The target is ribosome hibernation promoting factor.

Target sequence: MQFQLSGQQIEVTPALRDHATAKLDRLTRLDEKLISLAIVLSVDKLRQRAEGTLGVIGATLHAEATEADMYASIDVLFDKLVNQLRKHREKVSDKHQQEAREARQYG

Starting nanobody, numbered sequentially along its chain: QVQLVESGGGLVRTGGSLRLSCAASGSISDGYLMKWYRQAPGLQREWIATITSSGNTLYASSVEGRFTGSRENEETVYLYLNNLEPEDTAVYYCEVSNYRTGESYWGQGTQVTVSS

The predicted pose of the binder on its target:
């Protein structure tokens, strides 16, 4: 998976980079065919914002989190992305099962 | 206790390519990252790449597009150096770090020299 991490007028420290990078495996354990993840970190008045765009085959998943602490914002962002990826995979699986059932009914 | 051994350095002409390897021995705890750094003479050590246990990679902007990191297995990672230039001359180091505890281990480094 291609990963990009950037700060919008803030410094991405080595500790922030490691924190975000280590969480990539939570996504790739669910789906080995992930295309890309882009994360933008920003600050709006004391609020720490983490925004992520996850590219998968056939879709783009987007999430954001804003907490008082950037490490927490990154954690919440990944929780949301993991949940969205899981739901996306379930939707794809359910559609395939429905299509197989319908094919047998009419075939 | 983890021991790291880098290899694959050498002398290469401008535009050339090298493959560096980093092999870890000993017990690696959960939550580790394997990283590549380099240090040119008279300069500070520069982070250049991070490779996760699943093989996900992140690069410094100075090397993105020219260098590629990969993981062969749980104990071995590679760094492919392409389109090398004299400014890439440095000692290249591997680090294994645990992002949860801050514990880290370093190799002795491997010299890369790029001639014009």
């Amino acid at each position: 998976m291609q990963f990009q991490l950037s700060g919008q007028q803030i410094e991405v420290t080595p500790a922030l980079r490691d924190h975000a990078t280590a969480k990539l495996d939570r996504l790739t354990r669910l789906d080995e065919k992930l295309i890309s993840l882009a994360i933008v970190l920003s600050v709006d008045k004391l609020r720490q914002r983490a925004e992520g765009t996850l590219g998968v085959i056939g879709a783009t998943l987007h999430a954001e989190a804003t907490e008082a602490d950037m490490y927490a914002s990154i954690d919440v962002l990944f929780d949301k992305l993991v949940n969205q990826l899981r739901k996306h995979r379930e939707k794809v699986s359910d559609k395939h099962q429905q299509e197989a059932r319908e094919a047998r009914q009419y075939g | 206790q983890v021991q790291l051994v880098e290899s694959g350095g050498g002398l290469v002409r401008t535009g050339g390519s090298l493959r560096l390897s980093c092999a870890a021995s000993g017990s690696i705890s959960d939550g580790y990252l394997m990283k590549w750094y380099r240090q040119a003479p008279g300069l500070q050590r520069e982070w250049i790449a991070t490779i996760t246990s699943s093989g996900n990679t992140l690069y410094a902007s100075s090397v993105e597009g020219r260098f590629t990191g990969s993981r062969e297995n749980e104990e071995t990672v590679y760094l492919y150096l392409n389109n090398l230039e004299p400014e890439d001359t440095a000692v290249y180091y591997c680090e294994v770090s645990n992002y949860r505890t801050g514990e880290s281990y370093w190799g002795q480094g491997t010299q890369v020299t790029v001639s014009s």

All structures here are computed, and the effect of each substitution is inferred from those predictions rather than measured.

Q: What happens with Leu58→Phe, in the nanobody's CDR2?

A: The mutant is a far poorer predicted binder. Leu58 rests against the target's Phe3 and Arg17, one in a strand and the other in a helix. With phenylalanine, the nanobody has no reliable placement on the target. The larger, rigid ring may not fit the space that leucine occupies. The starting design remains the baseline, the best design so far and the parent of the next mutant.

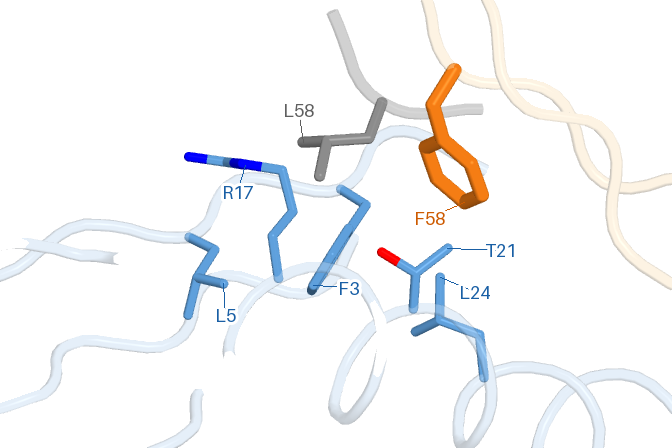
Leu58→Phe, with the old side chain in gray, the new one in orange, and target residues Phe3, Leu5, Arg17, Thr21 and Leu24 in blue. Dashes in these pictures mark polar contacts in a single prediction; the discussion ignores those that don't recur across predictions.

Q: How does Thr52→Ile, also in CDR2, compare?

A: It ranks lower, so threonine stays. Thr52 lies against the target's Thr21 and hydrogen-bonds to its Asp25. Isoleucine branches in the same way but has no hydroxyl to offer the carboxylate. That is a plausible cause, although the mutant complex is too uncertain for its contacts to be read.

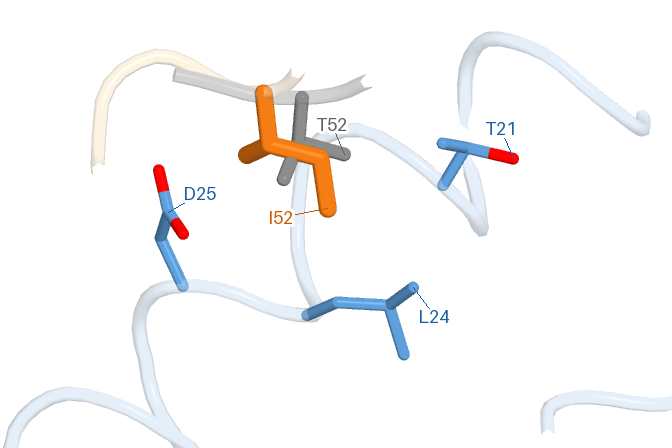
Thr52→Ile beside target residues Thr21, Leu24 and Asp25.

Q: What would you expect from Ser54→Asp in the same loop?

A: This mutant is predicted to bind much more weakly and is set aside. Ser54 sits against the target's Asp25 and hydrogen-bonds to it through both backbone and side chain. No dependable binding arrangement emerges with aspartate, probably because it would bring two negative charges together.

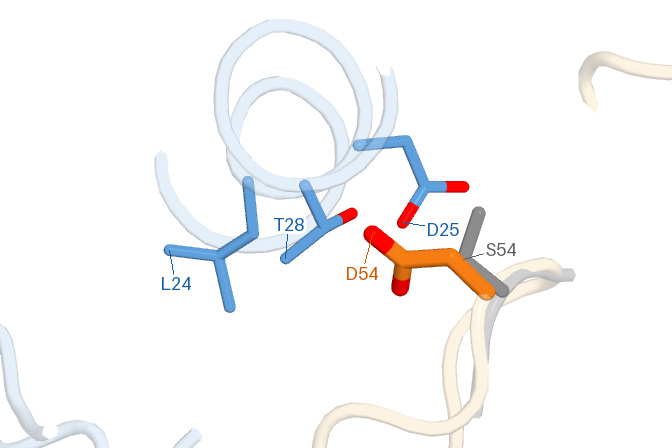
Ser54→Asp laid onto the earlier design's pose, with target residues Leu24, Asp25 and Thr28.

Q: And Asn56→Ile, further along CDR2?

A: It is a predicted loss, and the baseline stands. Asn56 touches the target's Leu24 while hydrogen-bonding to Asp25 and Thr28. An isoleucine side chain could in principle keep the nonpolar contact, but it can make neither bond. This may be why the mutant has no well-defined position on the target.

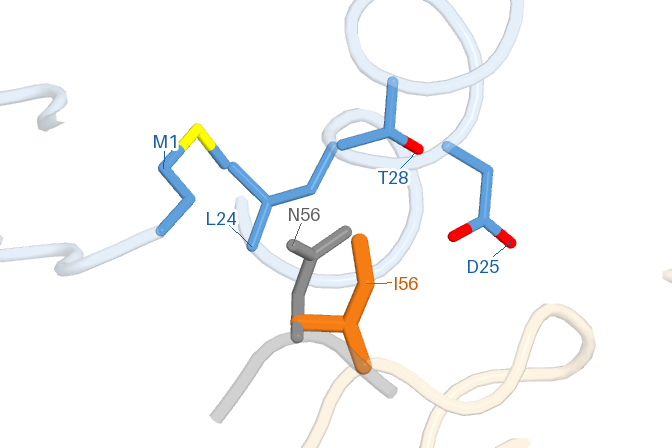
Asn56→Ile near target residues Met1, Leu24, Asp25 and Thr28.

Q: Moving to CDR1, what does Tyr32→Gln do?

A: It gives a better predicted binder, which becomes the baseline. Neither the tyrosine nor the smaller, flexible glutamine makes a consistent contact with the target, so the contacts do not explain the gain. An indirect effect on the loop's shape is one possibility.

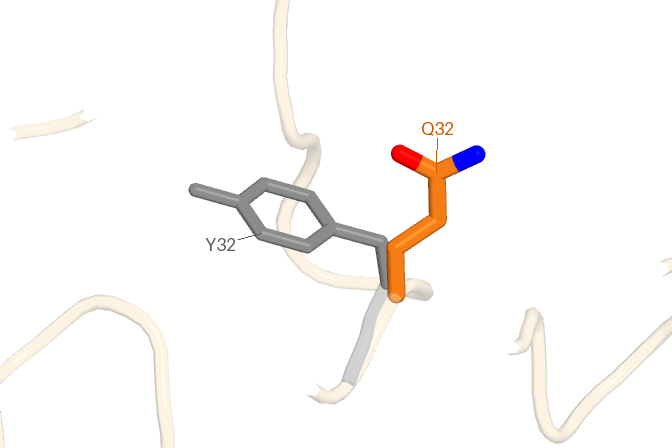
Tyr32→Gln, with no target residue close enough to be drawn.

Q: With Gln32 in place, how does the neighboring Leu33→His fare?

A: It ranks far lower, and leucine is retained. Leu33 lies across Asp18 and Ala22, about a turn apart on the target helix, whereas the histidine mutant cannot be placed with confidence. A flat, polar ring is presumably a poor substitute for an aliphatic side chain against alanine's methyl group.

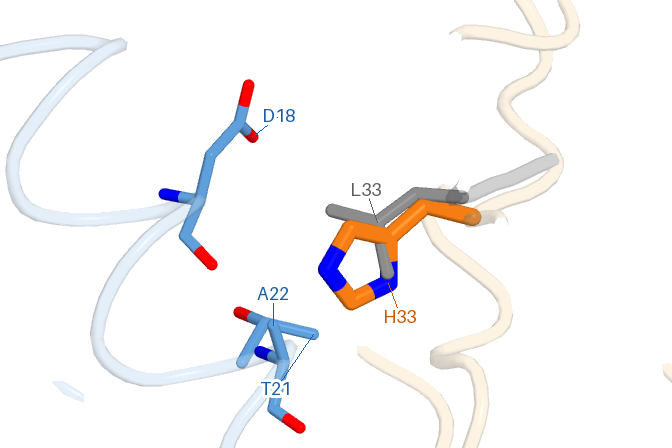
Leu33→His laid onto the earlier design's pose, with target residues Asp18, Thr21 and Ala22.

Q: Back in CDR2, what comes of Ser54→Leu?

A: The mutant is predicted to bind much more tightly, and Leu54 joins Gln32 in the baseline. Leucine gives up serine's side-chain hydrogen bond to the target's Asp25 but keeps the backbone one, and its packing extends from Asp25 to Thr28 and Arg29. Even polar residues have carbon surfaces, and covering them seems to be worth more here than the lost bond.

Other contacts shift too. The nanobody's Ser53 loses a hydrogen bond to Asp25, its Asn56 and Thr57 gain bonds to the backbone of the target's Met1, and its Glu64 gains one to the target's Gln4. The benefit may therefore not all be local.

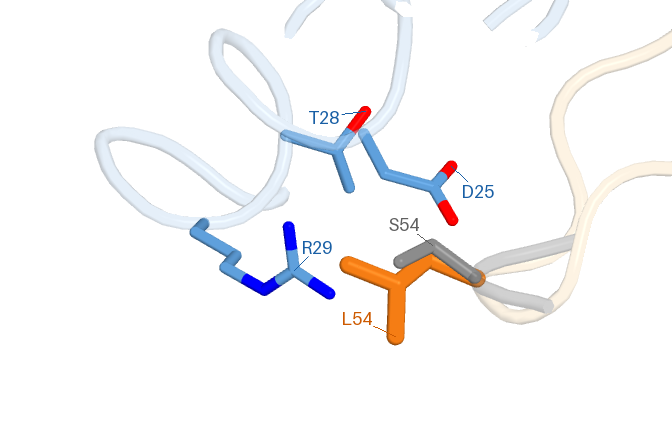
Ser54→Leu with target residues Asp25, Thr28 and Arg29.

Q: What is the effect of Thr57→Val in CDR2?

A: It is a predicted gain, so the baseline now carries Gln32, Leu54 and Val57. Thr57 forms backbone-to-backbone hydrogen bonds with the target's Met1 and Phe3. Valine, which has a methyl in place of the hydroxyl, only grazes Phe3, and the bond from the nanobody's Asn56 to Met1 also disappears. These losses do not account for the improvement, but they suggest that bonds to the target's N-terminus are dispensable.

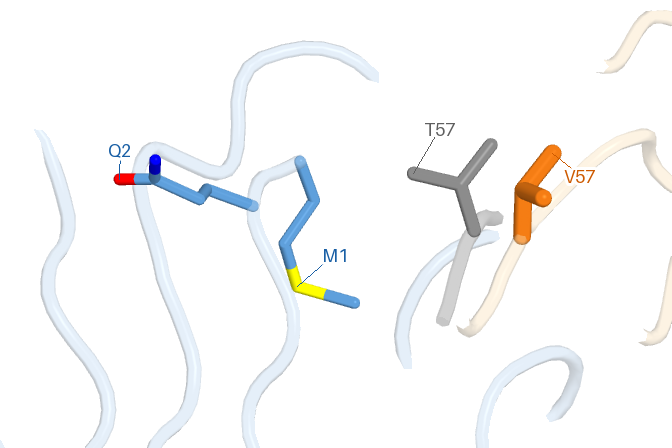
Thr57→Val near target residues Met1 and Gln2.

Q: How does Leu54→Ile, an exchange of isomers in CDR2, turn out?

A: It produces a large predicted loss and is dropped. Like leucine, isoleucine makes the backbone hydrogen bond to the target's Asp25 and lies against Asp25, Thr28 and Arg29, so the contact partners offer no explanation. Isoleucine does branch at the β-carbon, closer to the backbone, which might strain the loop or worsen the fit.

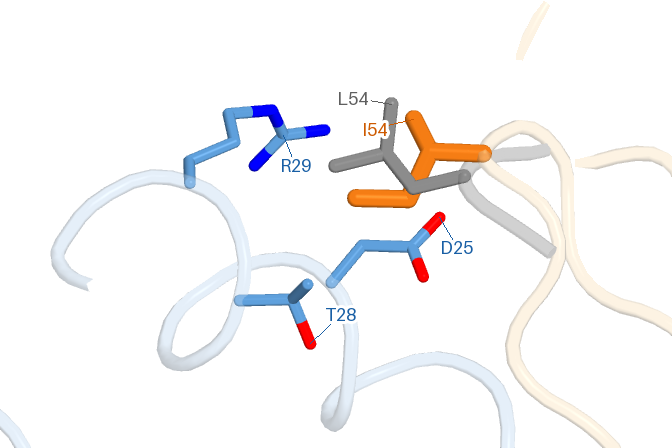
Leu54→Ile beside target residues Asp25, Thr28 and Arg29.

Q: What about Leu54→Val at the same position?

A: This mutant also ranks far below the baseline, which keeps its leucine. Again the backbone bond survives, as does the packing against the target's Asp25, Thr28 and Arg29. Valine and isoleucine differ in size but share a β-branch, which strengthens the inference that shape near the backbone matters here. Hydrophobicity alone appears insufficient.

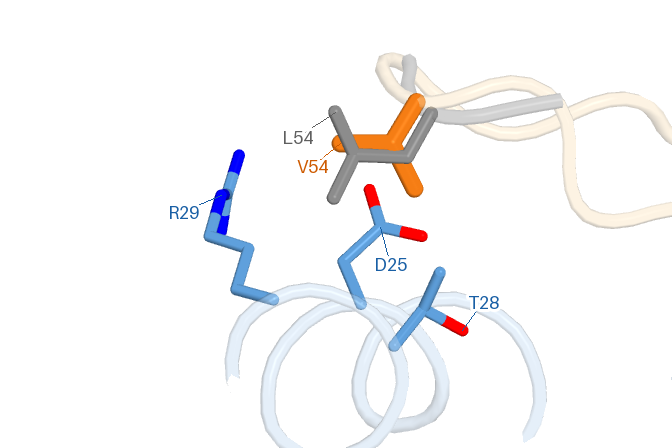
Leu54→Val with target residues Asp25, Thr28 and Arg29.

Q: Ser53→Lys adds a positive charge to CDR2. What follows?

A: Predicted binding is essentially unchanged, and serine stays. In the baseline, Ser53 hydrogen-bonds to the target's Asp25 through its backbone, and lysine does the same. No salt bridge appears, despite the opposite charges. A charge placed near a possible partner does not necessarily pair with it.

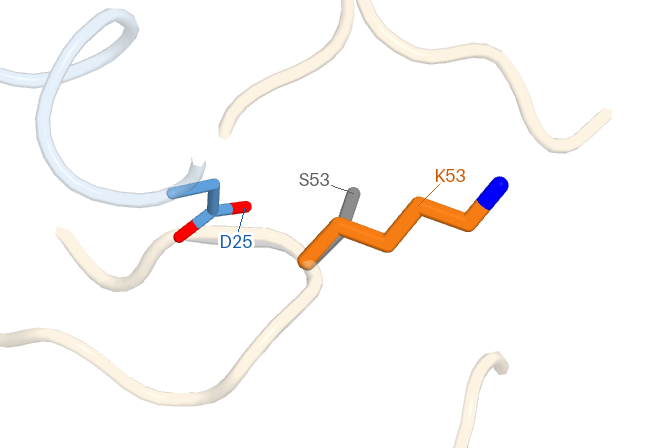
Ser53→Lys beside target residue Asp25.

Q: How does Thr52→Ile behave in CDR2 of the present baseline?

A: It makes a much poorer predicted binder and is not kept. Thr52 still touches the target's Thr21 and hydrogen-bonds to Asp25, and isoleucine again leaves the complex without a trustworthy arrangement. A loss in both backgrounds suggests that this site needs threonine's hydroxyl, its small size, or both.

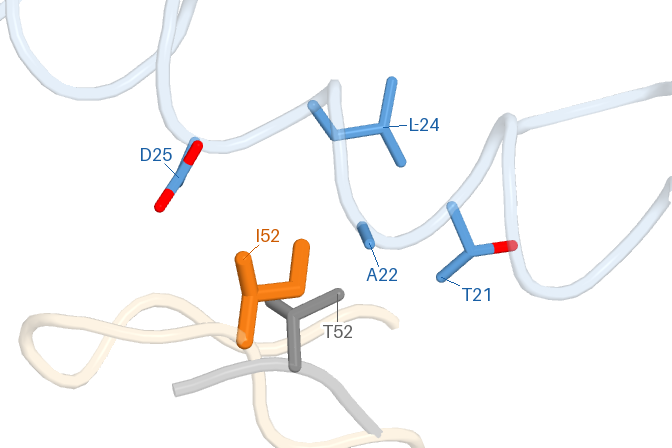
Thr52→Ile among target residues Thr21, Ala22, Leu24 and Asp25.

Q: What does Asn56→Ser, a change to a shorter polar residue in CDR2, bring?

A: The mutant is predicted to bind more weakly, so Asn56 remains. Serine keeps the contact with the target's Leu24 but loses the hydrogen bonds to Asp25 and Thr28. A new contact between the nanobody's Thr52 and Leu24 does not compensate. Since isoleucine also falls short at position 56, the site probably needs both the polarity and the reach of asparagine's amide.

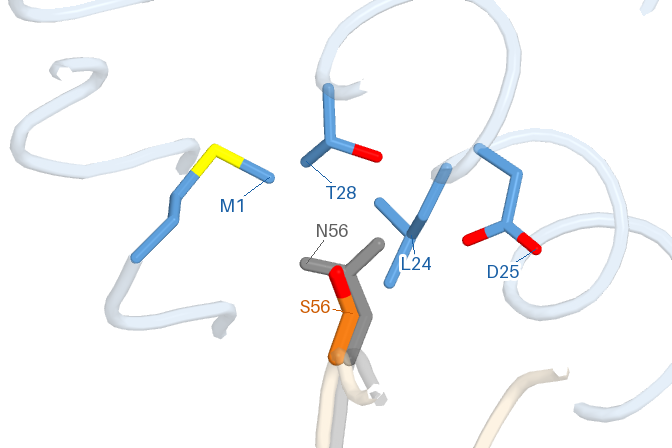
Asn56→Ser near target residues Met1, Leu24, Asp25 and Thr28.

Q: Where does Ser53→His, in the same loop, rank?

A: It comes out about level with the baseline and is not adopted. Histidine makes the same backbone hydrogen bond to the target's Asp25 as serine and lysine. When such different side chains perform alike, the likely reading is that the position contributes mainly through its backbone.

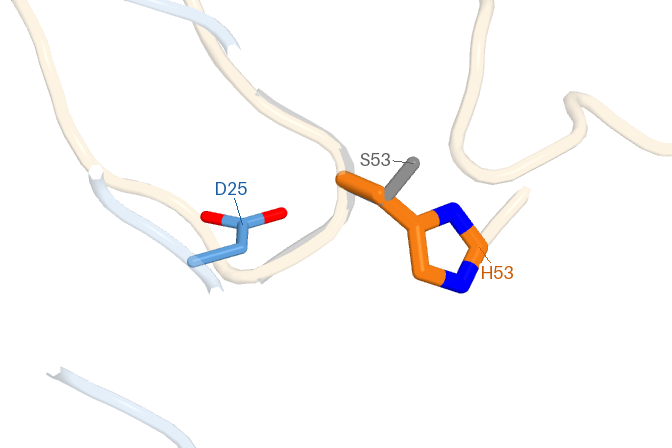
Ser53→His with target residue Asp25.

Q: What happens when CDR2 takes Leu58→Val?

A: There is no appreciable predicted gain or loss, and the baseline keeps leucine. Leu58 now contacts the target's Phe3, Leu5 and Arg17. Valine holds on to Phe3 and trades the other two for Thr21. Set beside the earlier phenylalanine mutant, this suggests a patch that accepts aliphatic side chains of modest size but has little room for an aromatic ring.

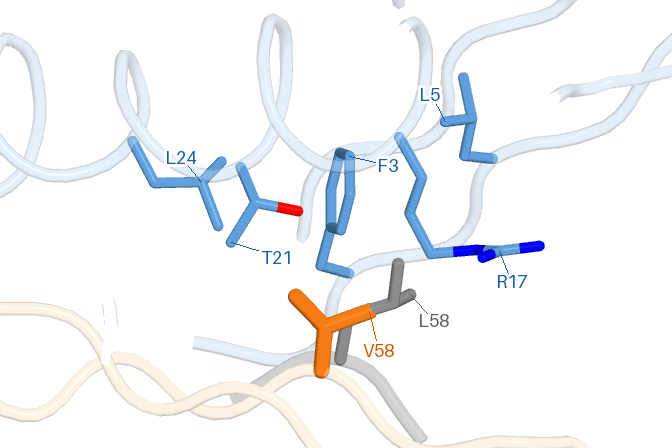
Leu58→Val among target residues Phe3, Leu5, Arg17, Thr21 and Leu24.

Q: Turning to CDR3, how does Tyr99→Asn fare?

A: It is a poorer predicted binder, so tyrosine stays. Tyr99 spreads over Asp18, His19 and Ala22 on the target helix, while asparagine reaches only Asp18. The broad ring seems to cover a surface that a short amide cannot.

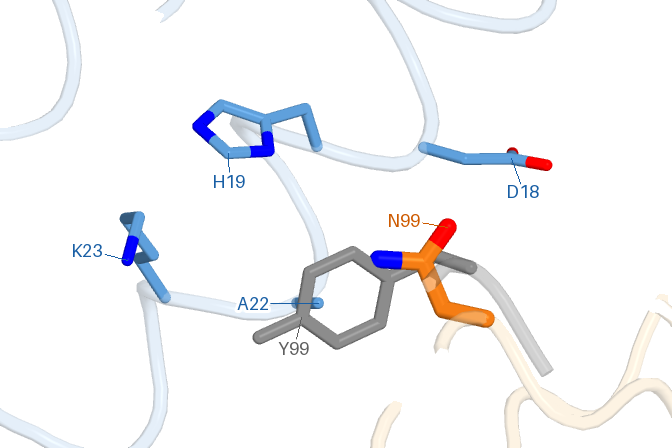
Tyr99→Asn beside target residues Asp18, His19, Ala22 and Lys23.

Q: What would you expect of Thr50→Tyr, at the start of CDR2?

A: The mutant ranks lower and is set aside. Thr50 touches only the target's Thr21. Tyrosine keeps that contact and adds both packing and hydrogen bonds with Arg17 and Asp18. The nanobody's Thr52 also meets the target's Leu24, and its Asn56 regains the bond to the backbone of Met1. These added contacts do not explain a loss. Fitting a large ring into the middle of the interface may carry a cost in crowding or in burying polar groups.

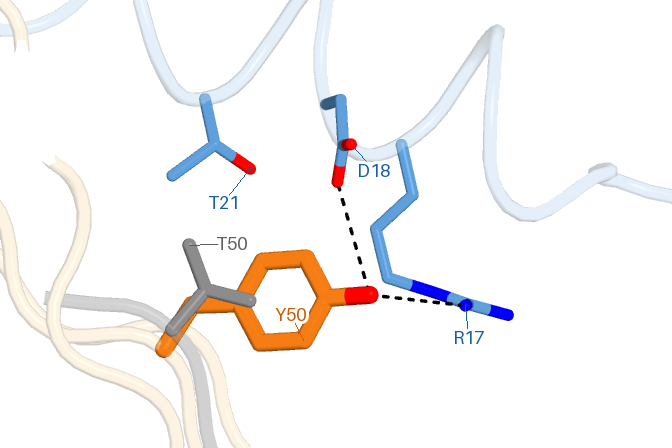
Thr50→Tyr with target residues Arg17, Asp18 and Thr21.

Q: How does Leu54→Asn in CDR2 compare with the baseline?

A: It is a predicted loss, and leucine is retained. Asparagine preserves the backbone bond and the packing with the target's Asp25 but no longer touches Thr28 or Arg29. Even so, it costs less than isoleucine or valine. Asparagine branches at the γ-carbon, as leucine does, so it may suit the loop while lacking the nonpolar surface. Aspartate shares that shape, but its charge presumably explains its poor showing next to Asp25.

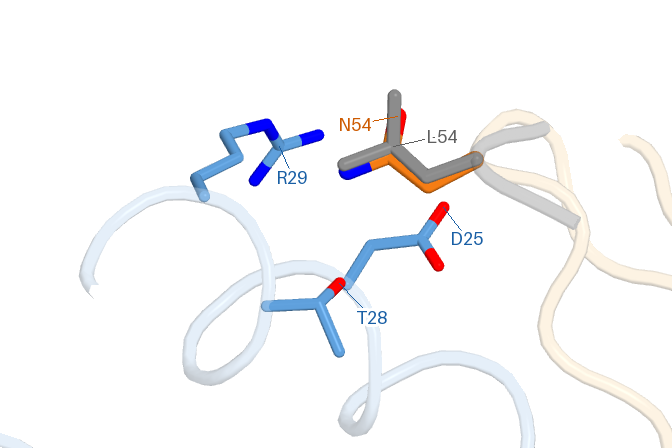
Leu54→Asn near target residues Asp25, Thr28 and Arg29.

The best design overall is Tyr32→Gln/Ser54→Leu/Thr57→Val. It is a far better predicted binder than the starting nanobody, and its interface is modelled with confidence.

Final sequence: QVQLVESGGGLVRTGGSLRLSCAASGSISDGQLMKWYRQAPGLQREWIATITSLGNVLYASSVEGRFTGSRENEETVYLYLNNLEPEDTAVYYCEVSNYRTGESYWGQGTQVTVSS

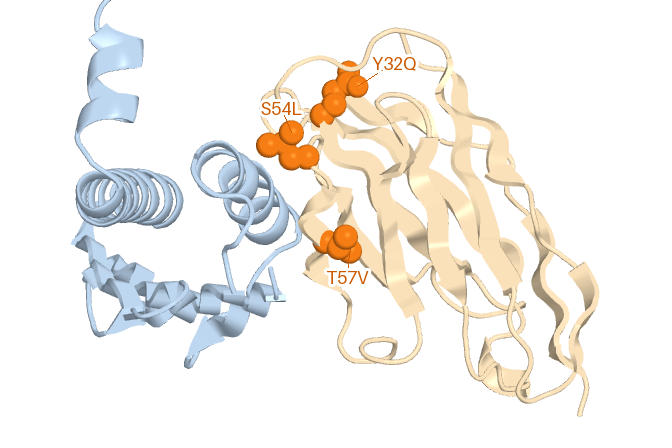
The whole final complex, with the target in pale blue, the nanobody in pale orange, and the side chains changed by Tyr32→Gln/Ser54→Leu/Thr57→Val as orange spheres.

What, then, does this target want from a binder? The predictions favor one that follows the target helix from Arg17 to Arg29 and surrounds its Asp25 with neutral hydrogen-bond donors. CDR2 supplies these through Thr52, Asn56 and the backbone at positions 53 and 54. Position 53 tolerates quite different side chains, while position 54 does best with leucine, which also covers the target's Thr28 and Arg29.

Toward the other end of that stretch, the predictions favor the nanobody's aliphatic Leu33 and aromatic Tyr99 over the target's Asp18 and Ala22, a small Thr50 against its Thr21, and leucine or valine at position 58 against its Phe3. The nanobody's Lys35 forms a salt bridge with Asp18 and its Trp47 rests on Arg17, though neither is tested by substitution. Gln32 and Val57 are favored for reasons the contacts leave open.

The substitutions to avoid, on these predictions, are an acidic or β-branched residue at binder position 54, isoleucine in place of the donors at 52 and 56, a ring at 33, 50 or 58, and a smaller polar residue at 54, 56 or 99.